The target is a Streptomyces protein of peptidase inhibitor family I36: MKHSEPMRSALFAGVLVLAALATTQTAQAAPSSTNATCPSNAICLWTGVSYSGAQYNWTGGYKDLPAAWRDHSYSFIANRSGAFIDWSGGQKTCRSVSKGHYAARYDTGFGKKIDAVGDNC

The starting antibody Fv, with heavy (HC) and light (LC) chains each numbered sequentially, was: VH: EVQLLESGGGLVQPGGSLRLSCAASGITISSEYEMYWVRQAPGKGLEWIGSIRKFEGEETYYADSAKGRFTISRDNSKNTLYLQMNSLRAEDTAVYYCARDAEGIIGAIGLWGQGTLVTVSS VL: DIQMTQSPSSLSASVGDRVTITCQASESVLFNYLAWYQQKPGKAPKLLIYRATSLQSGVPSRFSGSGSGTDFTLTISSLQPEDFATYYCQQGFNRGSLTTTFGGGTKVEIK

This is the structural model for those sequences.
Amino acid sequence: MKHSEPMRSALFAGVLVLAALATTQTAQAAPSSTNATCPSNAICLWTGVSYSGAQYNWTGGYKDLPAAWRDHSYSFIANRSGAFIDWSGGQKTCRSVSKGHYAARYDTGFGKKIDAVGDNC
Amino acid sequence: EVQLLESGGGLVQPGGSLRLSCAASGITISSEYEMYWVRQAPGKGLEWIGSIRKFEGEETYYADSAKGRFTISRDNSKNTLYLQMNSLRAEDTAVYYCARDAEGIIGAIGLWGQGTLVTVSS
Amino acid sequence: DIQMTQSPSSLSASVGDRVTITCQASESVLFNYLAWYQQKPGKAPKLLIYRATSLQSGVPSRFSGSGSGTDFTLTISSLQPEDFATYYCQQGFNRGSLTTTFGGGTKVEIK
């Protein structure tokens, strides 16, 4: 399972289908707003889409994700840069994440593969 | 030294088309940045028109007022953002601003051009 | 789209006054990604506050933002002559839809 896969659902929504179809995406933005924050020095990962489920905040250094988020980080907000890392069969696949990136739906992309987070690839 | 400079505005008849350009200098508007088009009709408030950002592929988003008529694109090799406007109407008369995110701060627009005037009139 | 309602639409105040401008969203602004801008006549807007409460670099400390959810406030603690301008709120993160909406603006005039 590889980073280089162009994130078909997200890429198709962003690249091929255009943001105009994002209106169907907005119907899935279930608020967790009363309790959810993402610190300004963190990358935040949720086990569900649209920032739902359990939240893990990462603020730096290499960390293996706790079990609930491993291969199961289905939305994220990046208030700092970092990298998402997949370990499979001894192979490292890595995806750089820039400050300001976010995804409400990451369940069709690398979010199904993430095992760890780090400062860079 | 850092600036965004819009061009391509002018007078156009209803139903016409214009393409606006936004040239960046001293900064990059490569795909890691969210870029915006925001307009302001004379004597009125700010109206977001659309945005473009990369998320594992290029994504564009439009206000309802622009959907189907306006297209945002970016040429990274020329460090330039574009707004193609078709089927223009009198209510599209406005100053059009190009803008970039505030150093990756989500939901904040940190750098603005000086704007270019589009006038749609018979 | 989230509707953003600013109040008042205009106000007059004296140098030294405390000025309060409010912004109400039609639904909760996720993670308080709300920004405030100042615009002087003939100029592009300038960012003042981001994430509802964070002061942008280079902005005087007399400006502050507060609020959460649907109700947000910009405060100028002691109005100065250079603060004559129109102020806009903006929600910048709408349920992952990536649409954004500005308030209608508040014109601040100095008596």

All structures and binding outcomes here were predicted by computation, and none was tested experimentally.

The first mutant combined HC Glu56Gln, HC Ile106Leu and LC Phe31Leu. HC Glu56 had hydrogen-bonded to target Tyr106, HC Ile106 had rested against target Gly100 and Tyr102, and LC Phe31 had nestled among target Ala36, Thr37, Trp46, Tyr51 and Ile77. Predicted binding was greatly diminished. The mutant could not be placed reliably on the target. Losing the phenylalanine ring may have cost considerable packing, but no substitution could be blamed individually.

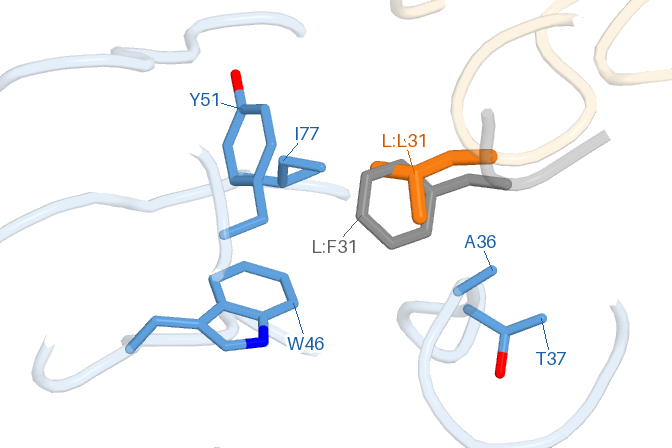
LC Phe31Leu beside target Trp46, Tyr51 and Ile77, with the old side chain gray, the new one orange and target residues blue. Dashes in these pictures mark polar contacts in a single prediction; the text goes by what most predictions agree on, which may be fewer bonds.

HC Glu34Pro replaced a CDR-H1 glutamate that only grazed target Tyr102. Checked in silico, it looked like a wash and was not kept. The proline also only grazed that ring. As the pose shifted, HC Glu32 and Tyr33 gained hydrogen bonds to target His101 and the Lys99 backbone, while HC Gly104 and LC Tyr33 lost theirs to target Gly100 and Asn79. These changes probably offset each other.

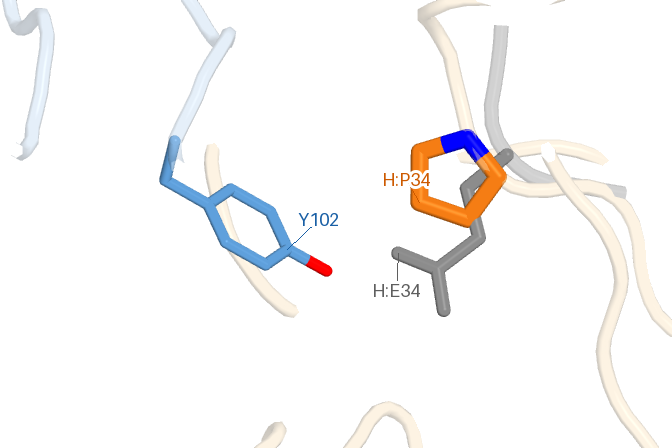
HC Glu34Pro near target Tyr102, with the old binder laid onto the new pose.

Next came HC Glu32Lys, HC Gly57Glu and LC Leu98Glu. HC Glu32 had brushed target Ser98 and His101, HC Gly57 had made no lasting contact, and LC Leu98 had leaned on target Tyr102. The combination appeared beneficial to predicted binding and became the best design so far. In a shifted pose, HC Lys32 lay against target Ser98 and hydrogen-bonded through its backbone to His101, while HC Glu57 stayed clear. LC Glu98 kept the Tyr102 contact and bonded to the target Ala104 backbone. The added hydrogen bonds may have helped, although the credit could not be divided.

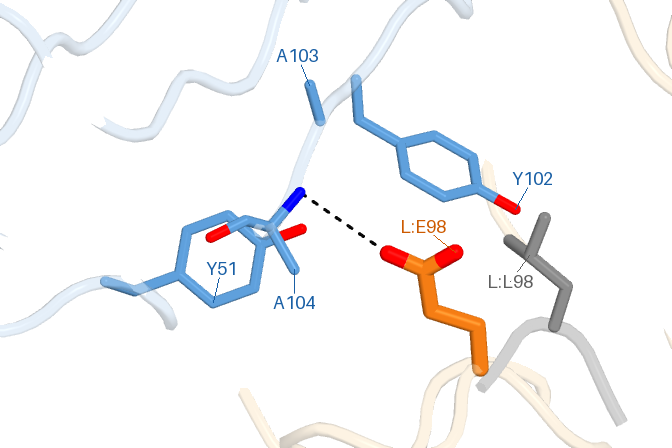
LC Leu98Glu with target Tyr51, Tyr102, Ala103 and Ala104.

HC Glu103Tyr, LC Leu30Asp and LC Asn32Thr were then made together. HC Glu103 had skimmed target Lys99, LC Leu30 had sat against target Tyr51, and LC Asn32 had lacked a consistent partner. This binder was predicted to engage the target far less tightly than the best design so far. No dependable pose emerged. Putting a charge where leucine met an aromatic ring was one plausible cause, though it was never isolated.

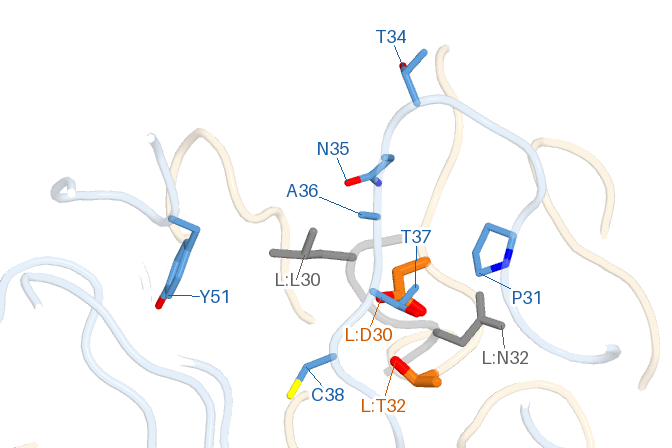
LC Leu30Asp and Asn32Thr near target Thr34, Asn35, Ala36 and Tyr51.

Another mutant carried HC Lys54Glu, LC Arg95Met and LC Gly96Lys. HC Lys54 and LC Gly96 had lain just within reach of target His101 and Ser50, respectively, and LC Arg95 had hydrogen-bonded to the Ser50 backbone. The computed call was no real difference, and the set was dropped. The pose moved, with HC Glu54 still marginal and LC Lys96 out of contact. LC Met95 settled against target Ser50 and Tyr51, perhaps making up for the lost hydrogen bond.

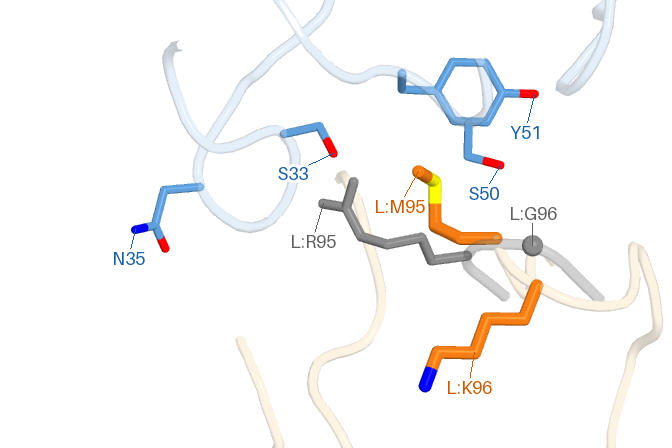
LC Arg95Met and Gly96Lys near target Ser50 and Tyr51.

HC Glu34Pro was tried again, now in a design where the glutamate hydrogen-bonded to target Tyr102. Against the best design so far, it was predicted to win on binding and was carried forward. This time the proline pressed against Tyr102. The pose shifted, bringing HC Lys32 onto target His101 and HC Tyr33 onto Gly100, with a hydrogen bond to the Lys99 backbone. HC Arg53 and Gly104 lost their bonds to the target backbone. Proline's rigid, nonpolar ring apparently suited Tyr102, but its value depended on the substitutions already present.

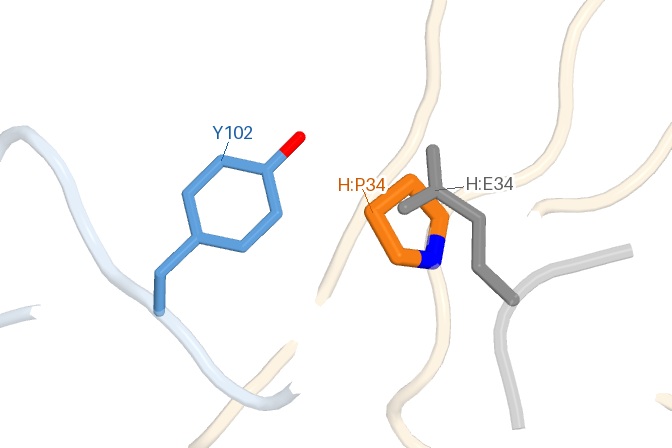
HC Glu34Pro beside target Tyr102.

LC Ser28Ala removed the hydroxyl from a CDR-L1 residue touching target Thr34. Predicted binding was preserved, and the serine stayed. The alanine lost that contact, while LC Phe93 picked up target Tyr102. The Thr34 contact probably contributed little.

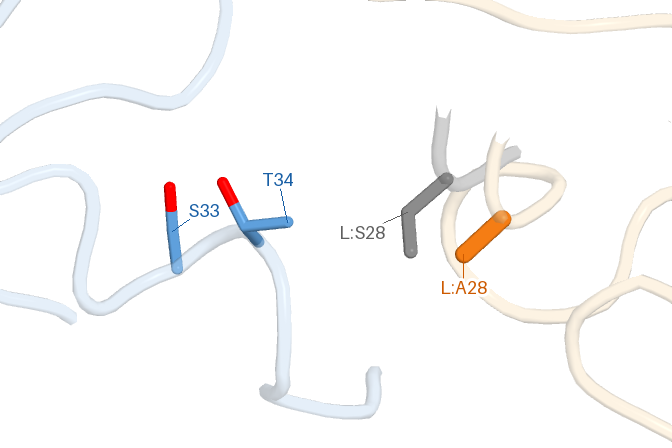
LC Ser28Ala near target Ser33 and Thr34.

HC Ile106Val shortened the CDR-H3 side chain lying against target Gly100 and Tyr102. In silico, it looked like a large upgrade and became the best design so far. Valine kept those contacts and added target Ile77. LC Phe93 reached target Tyr102, LC Glu98 hydrogen-bonded to Tyr51, and HC Glu59 gained contact with Ala103 while giving up a bond to the Arg105 backbone. The smaller branched side chain probably let the surrounding loops seat more closely.

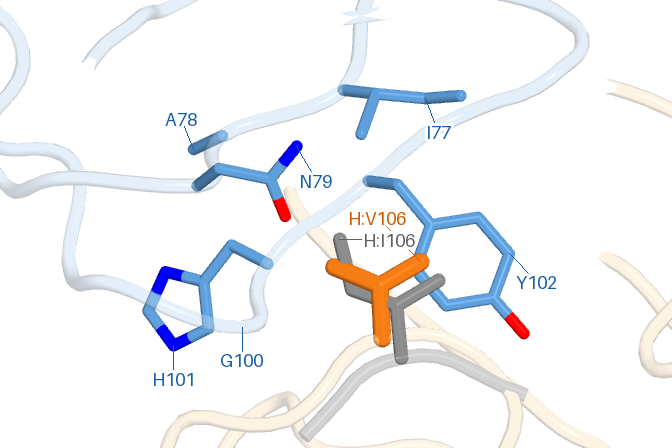
HC Ile106Val among target Ile77, Gly100 and Tyr102.

HC Arg53Ser truncated a CDR-H2 residue that lay against target Tyr102. It appeared strongly detrimental to predicted binding. Serine made no sustained contact, and HC Glu59 left target Ala103 and Ala104 to bond with the Arg105 backbone. A long side chain was probably needed to cover the tyrosine and keep neighboring contacts in place.

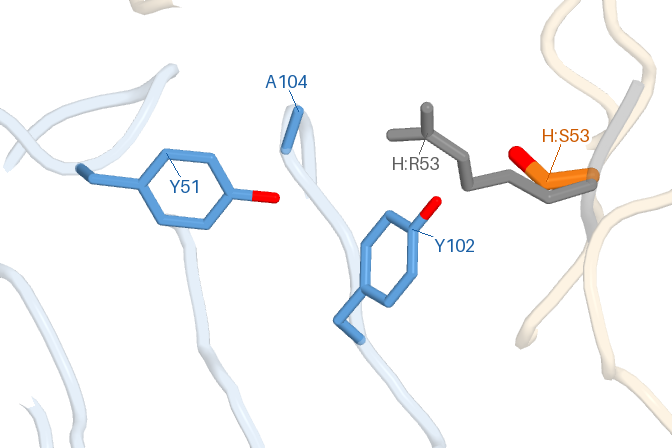
HC Arg53Ser with target Tyr51, Tyr102 and Ala104.

HC Glu56Tyr changed a glutamate that by now formed a salt bridge with target Arg95, lay against Tyr106, and hydrogen-bonded to Tyr106 and the Phe110 backbone. The resulting binder was modelled as engaging much less tightly than the best design so far. The new ring touched target Tyr106, Thr108 and Gly109 but reproduced none of the polar interactions. Extra packing seemed a poor exchange for a well-matched carboxylate.

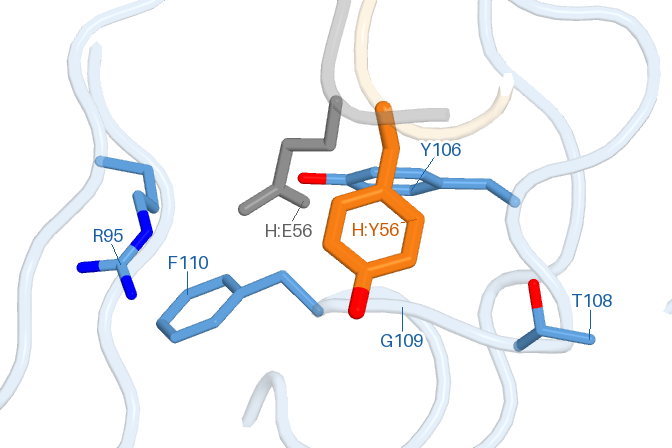
HC Glu56Tyr with target Arg95, Tyr106, Thr108, Gly109 and Phe110.

HC Pro34Ser replaced the proline resting on target Tyr102. The predicted call was much worse. Serine hydrogen-bonded to Tyr102, as glutamate once had, and LC Arg95 lost its packing against target Ser50. In this setting, proline's nonpolar surface and backbone restraint were likely worth more than a hydrogen bond.

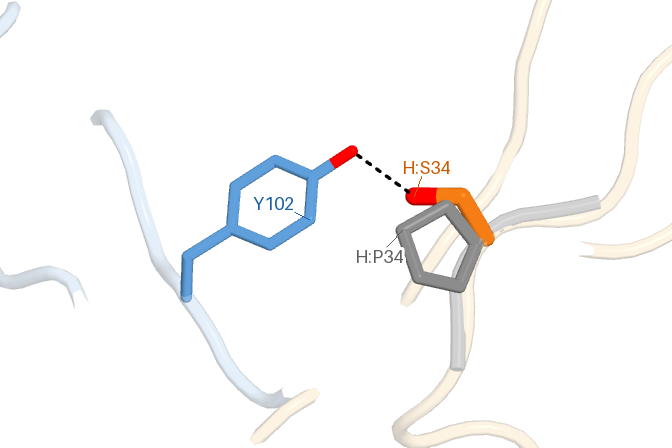
HC Pro34Ser beside target Tyr102.

HC Asp101Thr altered a CDR-H3 residue with only glancing contact to target Tyr102. Against the best design so far, it was predicted to lose heavily. Threonine stayed off the target, and HC Glu59 no longer pressed against target Ala103 and Ala104. The contacts did not explain so large a loss, though the aspartate may have supported the loop's shape.

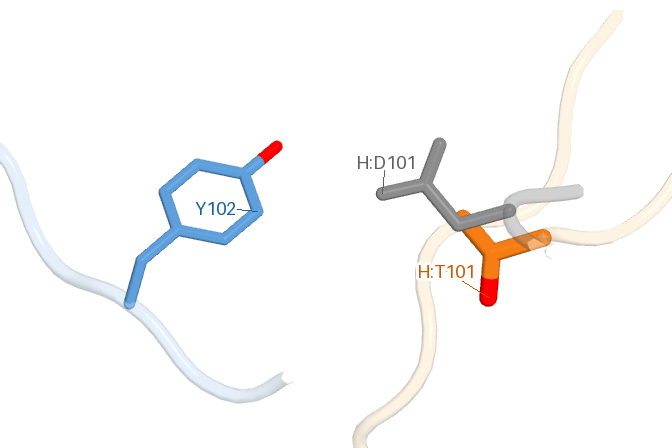
HC Asp101Thr near target Tyr102.

HC Gly104Thr added a side chain where CDR-H3 just brushed target Lys99 and Gly100. Predicted binding fell sharply. Threonine touched Lys99, and HC Tyr36 gained a hydrogen bond to target Tyr102, but LC Leu30 and Arg95 lost their packing against target Tyr51 and Ser50. The loop may have needed glycine's small size or backbone freedom.

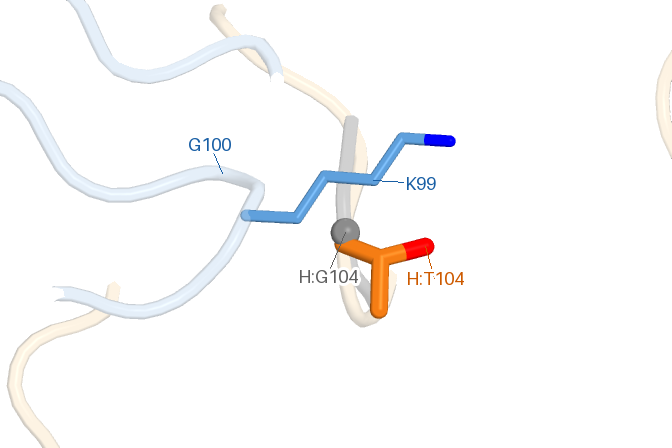
HC Gly104Thr beside target Lys99 and Gly100.

HC Arg53Met exchanged the arginine against target Tyr102 for a long, uncharged side chain. Computationally, it looked like a downgrade. Methionine retained the Tyr102 contact, but HC Glu59 slid from target Ala103 and Ala104 toward Arg105, and LC Leu30 left target Tyr51. Since the loss was milder than with serine, length probably supplied part of arginine's value and its charged tip the rest.

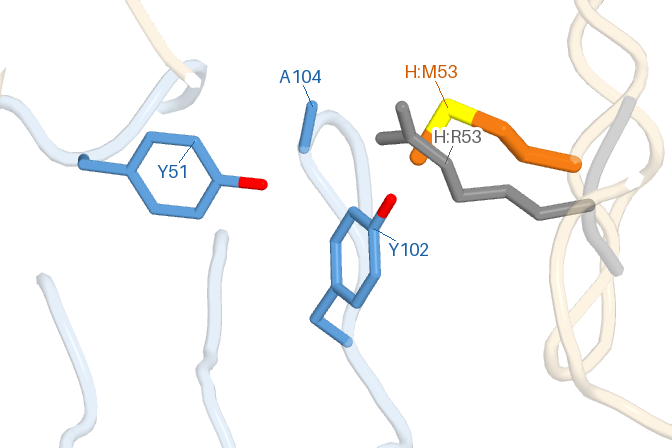
HC Arg53Met with target Tyr51, Tyr102 and Ala104.

HC Glu59Met, HC Val106Asn and LC Phe93Asp were combined. HC Glu59 had met target Ala103 and Ala104, bonding to the latter's backbone. HC Val106 and LC Phe93 had both contacted target Ile77 and Tyr102, with the valine also reaching Gly100 and the phenylalanine Tyr51. The set appeared severely detrimental to predicted binding. No trustworthy complex was obtained. Polar side chains probably suited this hydrophobic patch poorly, although the individual effects could not be separated.

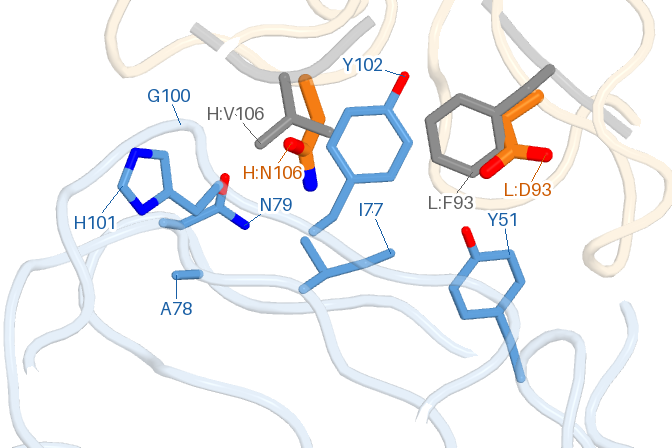
HC Val106Asn and LC Phe93Asp near target Tyr51, Ile77 and Tyr102, with the mutant laid onto the earlier design's pose.

The best design overall carried HC Glu32Lys, Glu34Pro, Gly57Glu and Ile106Val together with LC Leu98Glu, and was predicted to bind far better than the start: VH: EVQLLESGGGLVQPGGSLRLSCAASGITISSKYPMYWVRQAPGKGLEWIGSIRKFEEEETYYADSAKGRFTISRDNSKNTLYLQMNSLRAEDTAVYYCARDAEGIVGAIGLWGQGTLVTVSS VL: DIQMTQSPSSLSASVGDRVTITCQASESVLFNYLAWYQQKPGKAPKLLIYRATSLQSGVPSRFSGSGSGTDFTLTISSLQPEDFATYYCQQGFNRGSETTTFGGGTKVEIK

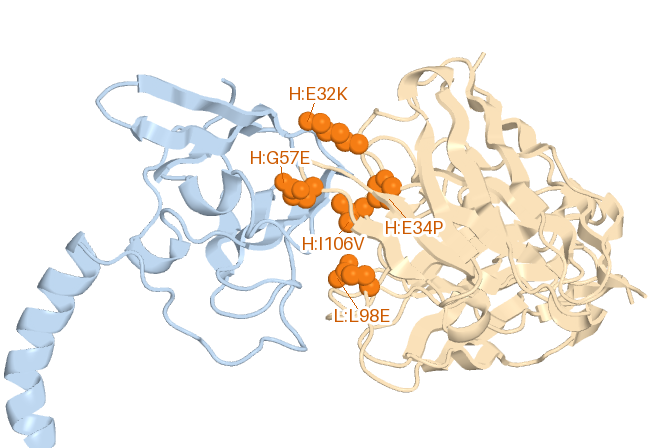
The whole final complex, with the target pale blue, the binder pale orange and side chains that differ from the start as orange spheres.

The predictions favored close packing around target Tyr102 and Ile77, supplied by proline at HC 34, arginine at HC 53 and a compact valine at HC 106. Aromatic residues extended this surface: LC Phe31 and Phe93 covered target Tyr51 and Ile77, while HC Phe55 met target Phe76, Phe84 and Tyr106, although none was tested alone. The best-supported polar anchor was the HC Glu56 carboxylate facing target Arg95 and Tyr106. HC Glu59 at target Ala104, LC Glu98 at target Tyr51, and LC Tyr33 and Arg51 at target Asn79 also made hydrogen bonds.

The predictions also favored keeping HC Asp101 and Gly104 despite their scant contact, whereas LC Ser28 tolerated alanine. They argued against shortening or neutralizing HC Arg53, trading the HC Glu56 charge for bulk, replacing HC Pro34 with a polar residue and, less certainly, putting polar groups against the hydrophobic patch formed by target Tyr51, Ile77 and Tyr102.